# A minibinder against a PqqD family protein

A methionine on an accessible strand marks this site on the target, a PqqD family protein from Pseudonocardiaceae. Other hydrophobic side chains and several arginines lie nearby.

Target sequence: MSEYYELAEHVVRRPTTSGLTMLFDRRKGVMYELNETASAVVDLLAEGTDGNDELVTALAEQFDADPEEIRGDVQAMLADFTSDGLVAVREAHKVV

Starting binder, 80 residues: NIRMSFREWLERVLGEEGKKAIENLDKEKVAELLKGLPKDERNLVKDMVKEYAKAKDEEPEFEYDEDLGELFKDAFDEIQ

Predicted structure:
Amino acid sequence: MSEYYELAEHVVRRPTTSGLTMLFDRRKGVMYELNETASAVVDLLAEGTDGNDELVTALAEQFDADPEEIRGDVQAMLADFTSDGLVAVREAHKVV
Amino acid sequence: NIRMSFREWLERVLGEEGKKAIENLDKEKVAELLKGLPKDERNLVKDMVKEYAKAKDEEPEFEYDEDLGELFKDAFDEIQ
């Protein structure tokens, strides 16, 4: 069972020339320059990869990392983004 | 991850010369520095200046820097 995530509607996402992702929170007027891992997470969310397990799998492959090691980092990052109002959390309900 | 104000971001994009130009509200120097950016970076700055202005309208408590907004708006108008 996984939570699902989406970028908040008021958040502007733009690629930088360095290949990383920048966010602008239009409600707070705050810019975020994301590191490599955070950029990959946000880009995956924007592309429709929005489940916790799917994110962990994609990131582990991209960074050639152990999925269980990366899972904690991903969850902490998404919690931070949610706390900052950049990401909204949706609960997945099992479909019977 | 680096959280920063919009002003701080512009200063990083334009470097030390840009930081000084922004501090002095030097429209001509800002326009010169923007022209010196690669086209994709200049377009990104232009887009974000527009988004910055939109934030003023969407959040009443948002502390919009009028001098900063006008500086870049005028600099981009000069570039066309």
């Amino acid at each position: 069972m996984s939570e699902y995530y989406e970028l908040a509607e008021h958040v502007v996402r733009r690629p930088t020339t360095s290949g990383l992702t920048m966010l602008f929170d239009r409600r707070k007027g705050v810019m975020y320059e994301l590191n490599e891992t955070a950029s990959a997470v946000v880009d995956l969310l924007a592309e429709g990869t929005d489940g916790n397990d799917e994110l962990v799998t994609a990131l582990a492959e991209q960074f050639d990392a152990d999925p269980e090691e990366i899972r904690g980092d991903v969850q902490a990052m998404l919690a931070d983004f949610t706390s900052d109002g950049l990401v909204a959390v949706r609960e997945a309900h099992k479909v019977v | 991850n680096i959280r920063m104000s919009f002003r701080e971001w512009l200063e990083r994009v334009l470097g030390e010369e840009g930081k000084k130009a922004i501090e002095n509200l030097d429209k001509e120097k800002v326009a010169e520095l923007l022209k010196g950016l690669p086209k994709d970076e200049r377009n990104l700055v232009k887009d974000m200046v527009k988004e910055y202005a939109k934030a003023k309208d969407e959040e009443p408590e948002f502390e919009y820097d009028e001098d900063l907004g006008e500086l870049f708006k005028d600099a981009f108008d000069e570039i066309q």

The binder's first strand pairs with target M31 and E33, its first and fourth helices cover the patch around M31, and a loop runs past target R27. All structures and binding effects here are computed, so however plausible, they remain unmeasured. Each variant is compared with the working design, the best so far, and its substitutions are carried forward only where stated. Substituted positions always belong to the binder.

## The fourth helix and the following loop

With E to R at position 51 and F to I at position 62, predicted affinity falls. Helix residue E51 forms salt bridges with target R14 and R26, and loop residue F62 rests on target G29. The variant has no reliable pose, but an arginine facing other arginines plausibly causes repulsion.

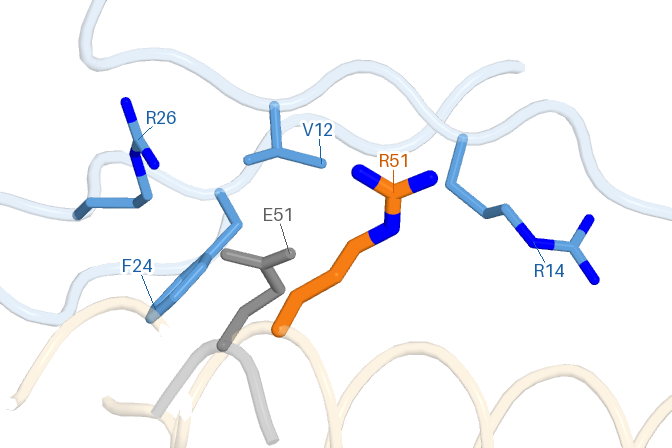
E to R at position 51 near target V12, R14, F24 and R26, with the old side chain gray, the new one orange and target residues blue. Throughout, dashed lines are the polar contacts of just the one model drawn; some don't hold up in repeat predictions, and the text doesn't count them.

K to I at position 50 and P to T at position 60 raise predicted affinity, and this variant becomes the working design. Helix position 50 has no stable target contact either way. In the loop, T60 reaches target R27 as proline did not, and binder E61 gains packing and a backbone hydrogen bond there. Removing proline may free the loop to settle, though neither substitution is tested alone.

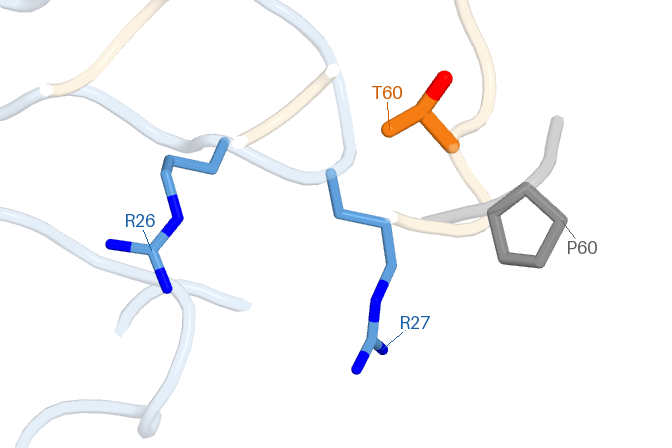
P to T at position 60 near target R26 and R27, with the old binder laid onto the new pose.

## The hydrophobic patch and its rim

Predicted affinity falls with F to W at position 6, K to R at position 54 and E to D at position 61. In the first helix, W6 meets target F24 and M31 just as phenylalanine does. R54, in the fourth helix, keeps a positive charge near target R26. The shorter D61 retains its backbone hydrogen bond but stops packing on target R27 and K28, a possible cost.

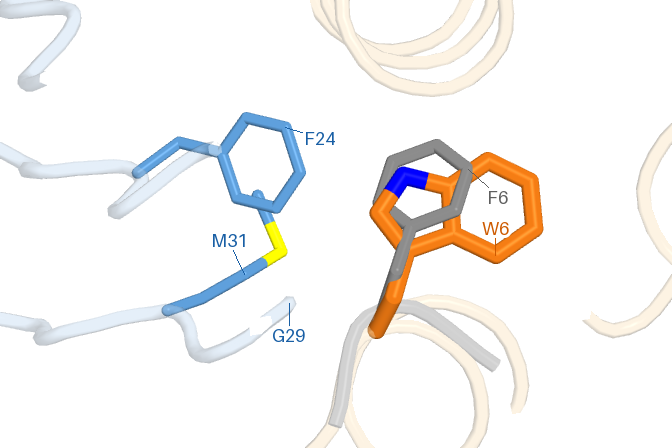
F to W at position 6 near target F24, G29 and M31.

Combining M to I at position 48 with E to Y at position 59 lowers predicted affinity. In the fourth helix, M48 spans target R14, M22, F24 and M31, whereas the shorter, branched isoleucine misses R14. Binder F6 also loses target M31. These losses apparently outweigh the packing of Y59, in the loop, against target H10, R26 and R27.

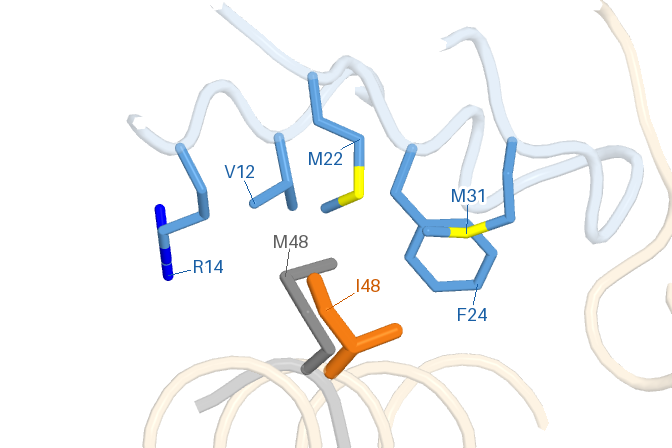
M to I at position 48 near target V12, R14, M22, F24 and M31.

## The strand and the loop

For R to Y at position 3 with F to I at position 62, predicted affinity falls sharply. On the strand, Y3 keeps target Y32 and adds V30, while I62 still meets target R27, K28 and G29. Binder E61 loses its packing, but the contacts hardly explain so large a drop.

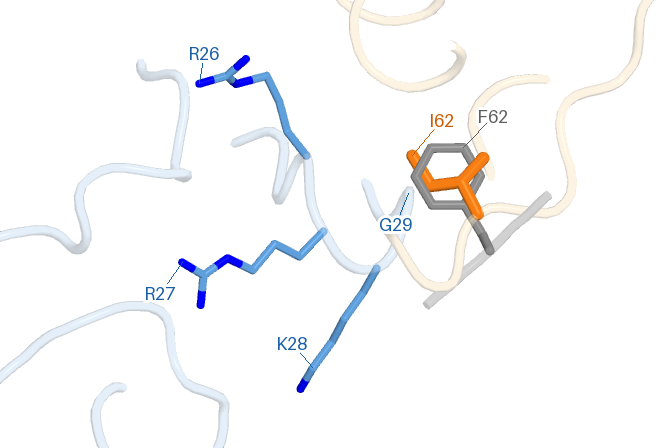
F to I at position 62 near target R26, R27, K28 and G29.

R to Y at position 12, E to Q at position 41 and T to N at position 60 leave predicted affinity about level. The first helix gives up its salt bridge from R12 to target E33, Q41 in the fourth helix moves against target T17, and N60 holds target R27 as threonine does. The bridge may be dispensable, or its loss offset.

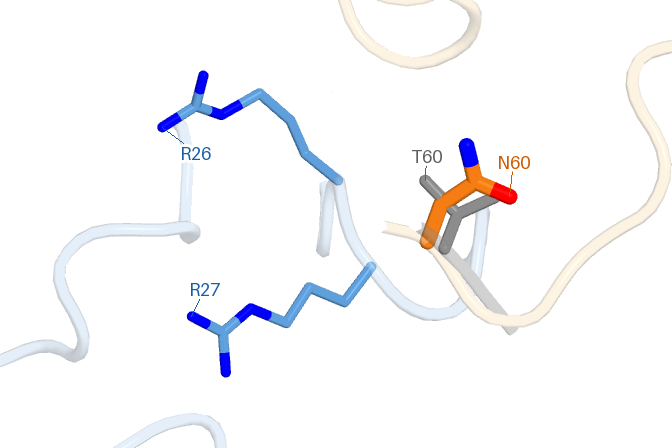
T to N at position 60 near target R26 and R27.

Predicted affinity changes little with E to Y at position 59 and E to M at position 61. Where E59 only grazes target R27, tyrosine lies against H10, R26 and R27. M61 loses the glutamate's packing and backbone hydrogen bond, so the loop seems to trade one hold for another.

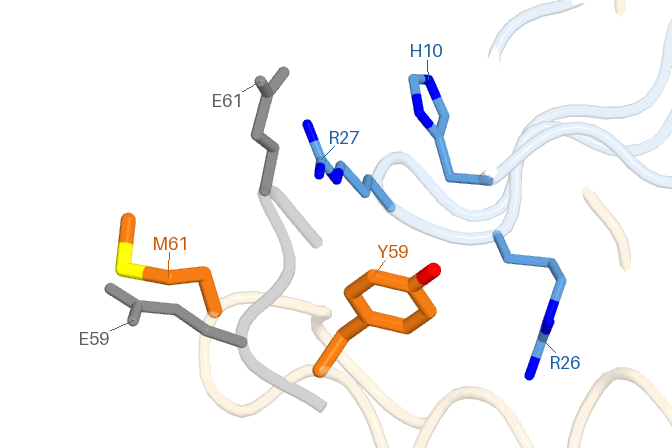
E to M at position 61 and E to Y at position 59 near target H10, R26 and R27, with the old binder laid onto the new pose.

With S to F at position 5, A to E at position 53 and K to M at position 73, predicted affinity rises, making this the working design. S5 only brushes the target, but F5 packs on target V30, and binder F6 gains a backbone hydrogen bond to target G29. The ring may help extend the strand pairing. Helix positions 53 and 73 have no lasting target contact before or after, though they could contribute indirectly.

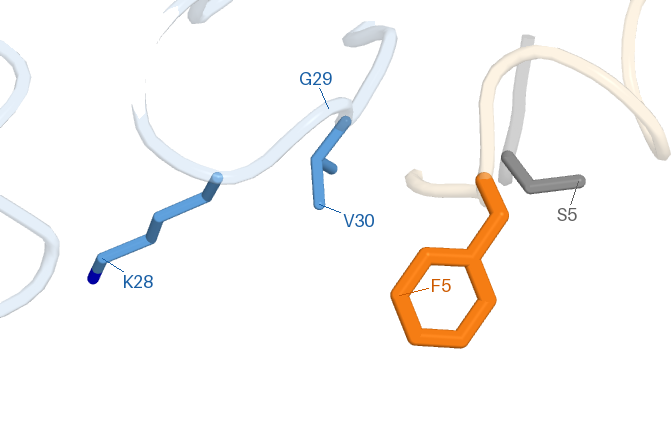
S to F at position 5 near target K28, G29 and V30.

## Side chains around target M31 and F24

Predicted affinity falls steeply with M to V at position 4, W to T at position 9 and M to V at position 48. The backbone of M4 pairs with target M31, while W9 in the first helix joins M48 in covering target M22 and M31. No dependable pose emerges, perhaps because the smaller side chains leave this patch uncovered.

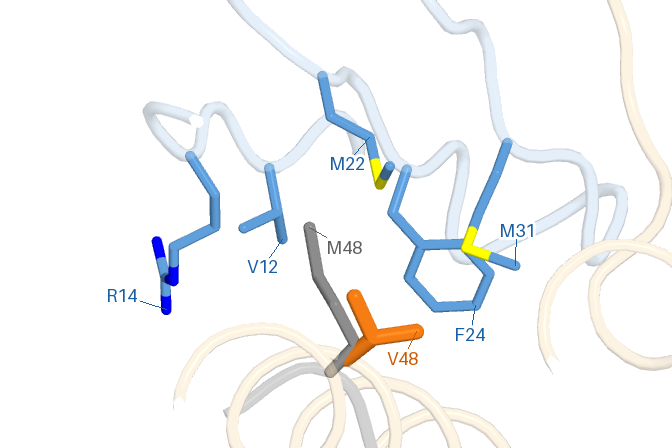
M to V at position 48 near target V12, R14, M22, F24 and M31.

A variant with I to V at position 2, K to E at position 54 and F to V at position 62 shows a fall in predicted affinity. V2 preserves the strand's backbone bond to target E33. E54 scarcely reaches target R26 despite its complementary charge, and the small V62 keeps target K28 but loses R27 and G29. Binder Y52 also leaves target F24, so thinner packing is a likely cause.

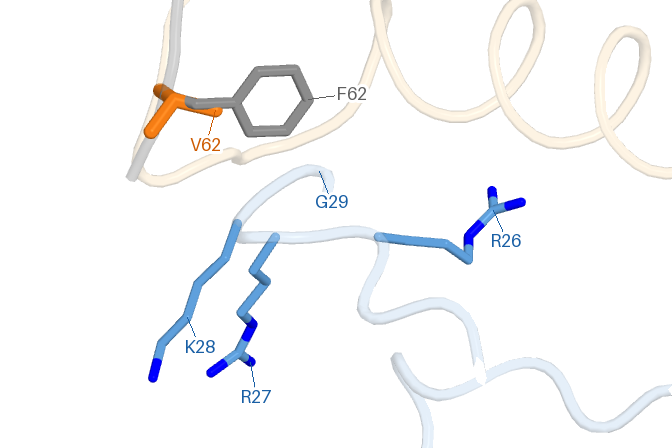
F to V at position 62 near target R26, R27, K28 and G29.

F to D at position 5 and F to I at position 6 reduce predicted affinity. Aspartate makes only glancing contact with target V30, a poor partner for a charge. I6 keeps target M31 but loses F24 and the backbone bond to G29, suggesting that the rings fit this surface better.

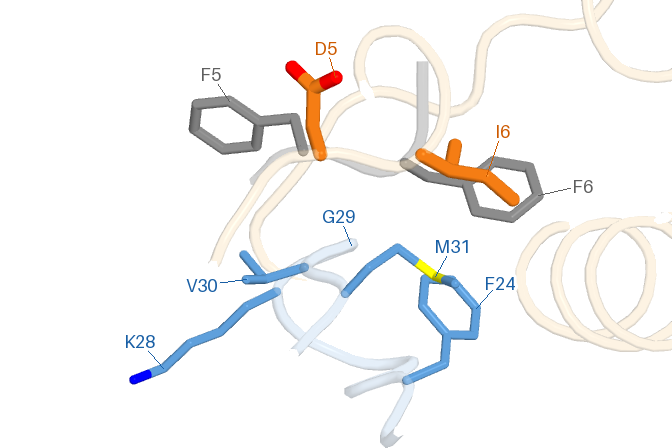
F to I at position 6 and F to D at position 5 near target F24, K28, G29, V30 and M31.

Predicted affinity also falls with D to E at position 47 and M to L at position 48, both in the fourth helix. E47 preserves the salt bridge to target R14, but L48 loses target R14, M22 and F24, retaining only M31. Methionine's flexible reach appears to matter beyond hydrophobicity alone.

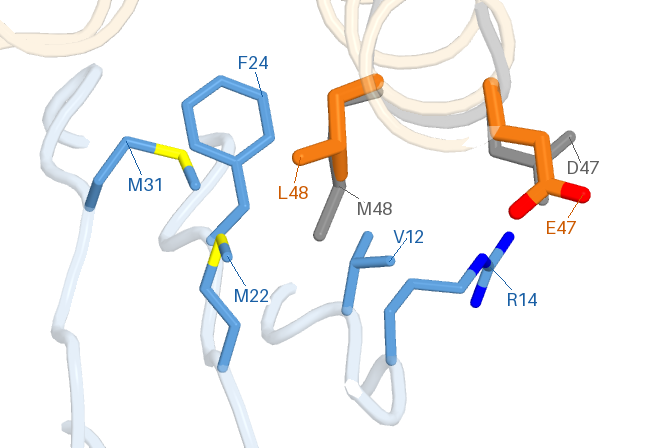
M to L at position 48 and D to E at position 47 near target V12, R14, M22, F24 and M31.

## The charged rim

E to L at position 41 with T to P at position 60 brings a large fall in predicted affinity. L41 packs on target T17, which glutamate only skims. With proline restored, binder positions 60 and 61 both release target R27, consistent with proline constraining the loop. The bridge from binder D47 to target R14 also disappears.

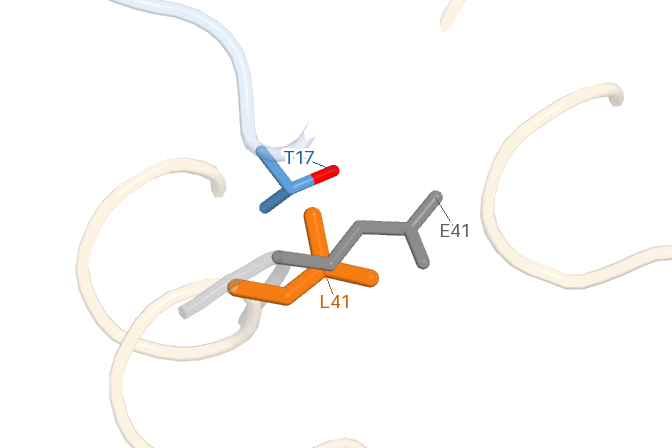
E to L at position 41 near target T17.

With R to L at position 12 and E to D at position 61, predicted affinity falls. Leucine cannot replace the salt bridge to target E33, and D61 keeps target R27 but loses K28. Earlier variants give up these contacts at little net cost, so the cause is uncertain.

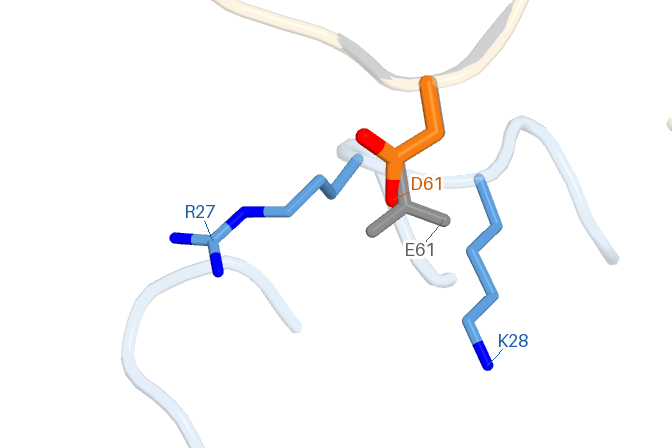
E to D at position 61 near target R27 and K28.

Predicted affinity falls markedly with A to D at position 55 and E to K at position 61. D55, in the fourth helix, gains a salt bridge to target R26 as binder E58 loses its own. K61 bonds to the backbone of target R26 instead of R27 and stops packing on R27 and K28, whose positive charges may repel it.

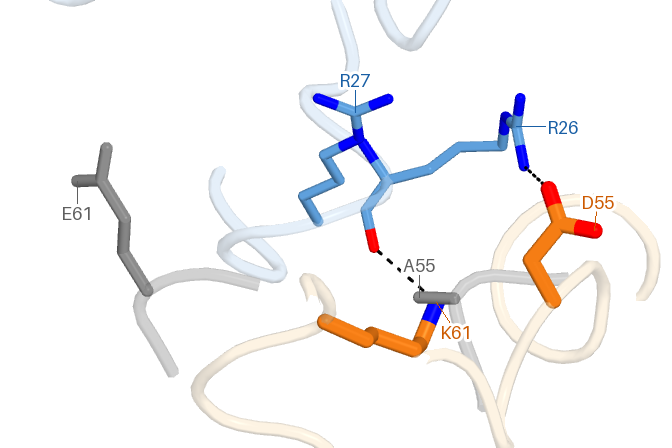
E to K at position 61 and A to D at position 55 near target R26 and R27, with the old binder laid onto the new pose.

A steep fall in predicted affinity accompanies I to V at position 2, R to G at position 12 and E to K at position 51. V2 again preserves strand pairing, while G12 abandons target E33 and may loosen its helix. K51 keeps target V12 but loses F24 and the bridges to R14 and R26. As with arginine here, a positive charge seems ill suited.

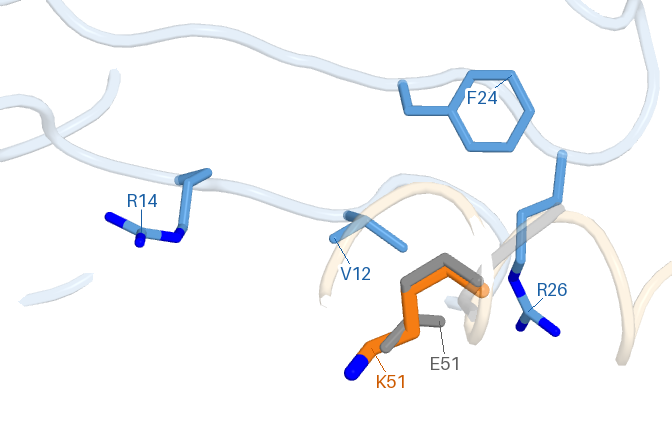
E to K at position 51 near target V12, R14, F24 and R26.

## Aromatic residues across the interface

W to Q at position 9 and Y to V at position 52 lower predicted affinity greatly. W9 covers target M22 and M31, and Y52, in the fourth helix, leans on target F24. The variant cannot be placed with confidence, possibly because it removes so much hydrophobic surface.

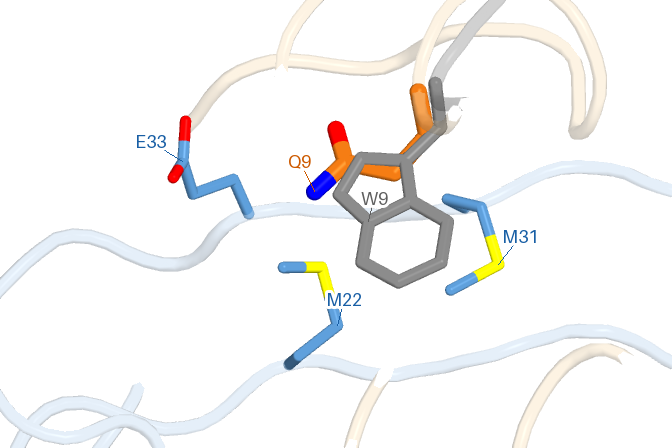
W to Q at position 9 near target M22, M31 and E33.

With E to P at position 58 and F to W at position 62, predicted affinity falls sharply. W62 keeps the phenylalanine's packing and adds hydrogen bonds to the backbone of target R26 and R27. However, P58 in the loop loses the salt bridge to target R26, as does binder E51, and binder D47 loses target R14. These lost charge pairs probably outweigh the gains.

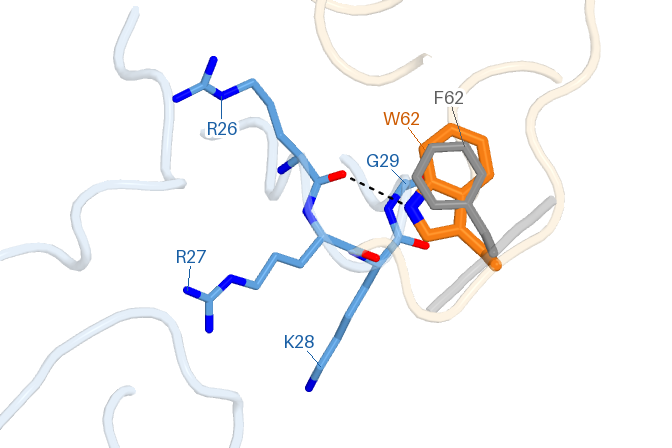
F to W at position 62 near target R26, R27, K28 and G29.

Predicted affinity falls with F to S at position 5 and T to Q at position 60. Serine gives up the packing on target V30, Q60 only brushes target R26 and R27, and binder E61 stops packing on R27 and K28. Looser contact at either strand or loop could be responsible.

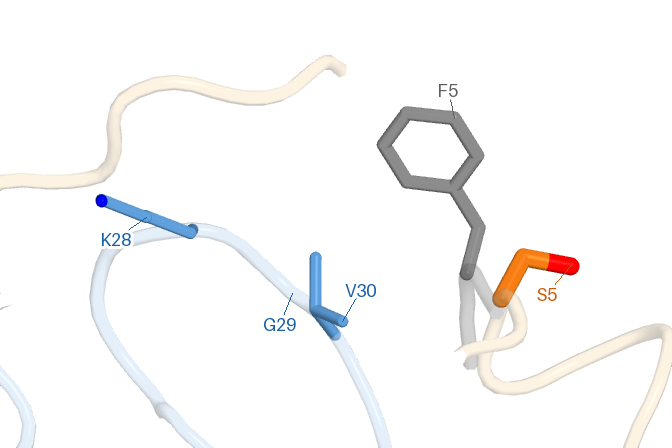
F to S at position 5 near target K28, G29 and V30.

## What the target favors

The best design carries F5, I50, E53, T60 and M73. Its predicted affinity is far above that of the start, and its interface is modelled with confidence.

Final sequence: NIRMFFREWLERVLGEEGKKAIENLDKEKVAELLKGLPKDERNLVKDMVIEYEKAKDEETEFEYDEDLGELFMDAFDEIQ

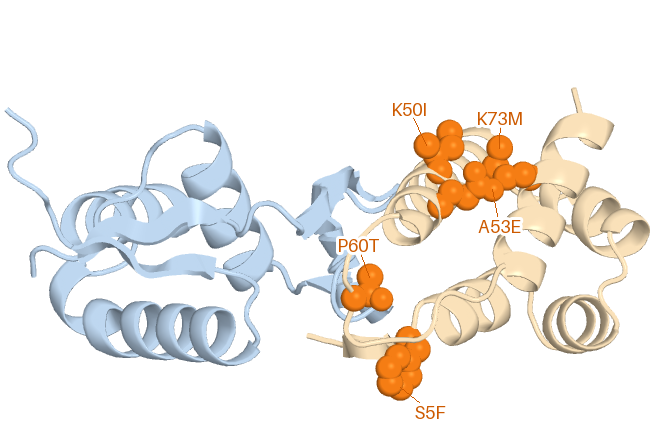
The final complex, with the target pale blue, the binder pale orange and side chains that differ from the start as orange spheres.

Because substitutions come in groups, preferences at single positions are inferences. The predictions favor a binder strand paired with target G29, M31 and E33, with F5 on target V30. Over target M22, F24 and M31, they favor aromatic binder residues at 6, 9 and 52 and a long, flexible methionine at 48. Acidic binder residues at 47, 51 and 58 suit target R14 and R26. Along target R27 to G29, the favored loop has a small polar residue at 60, glutamate at 61 and phenylalanine at 62.

The predictions argue against smaller or branched replacements over the hydrophobic patch, positive charge at binder positions 51 and 61, and proline at 58 or 60. New contacts at the rim bring no predicted gain when established ones are displaced.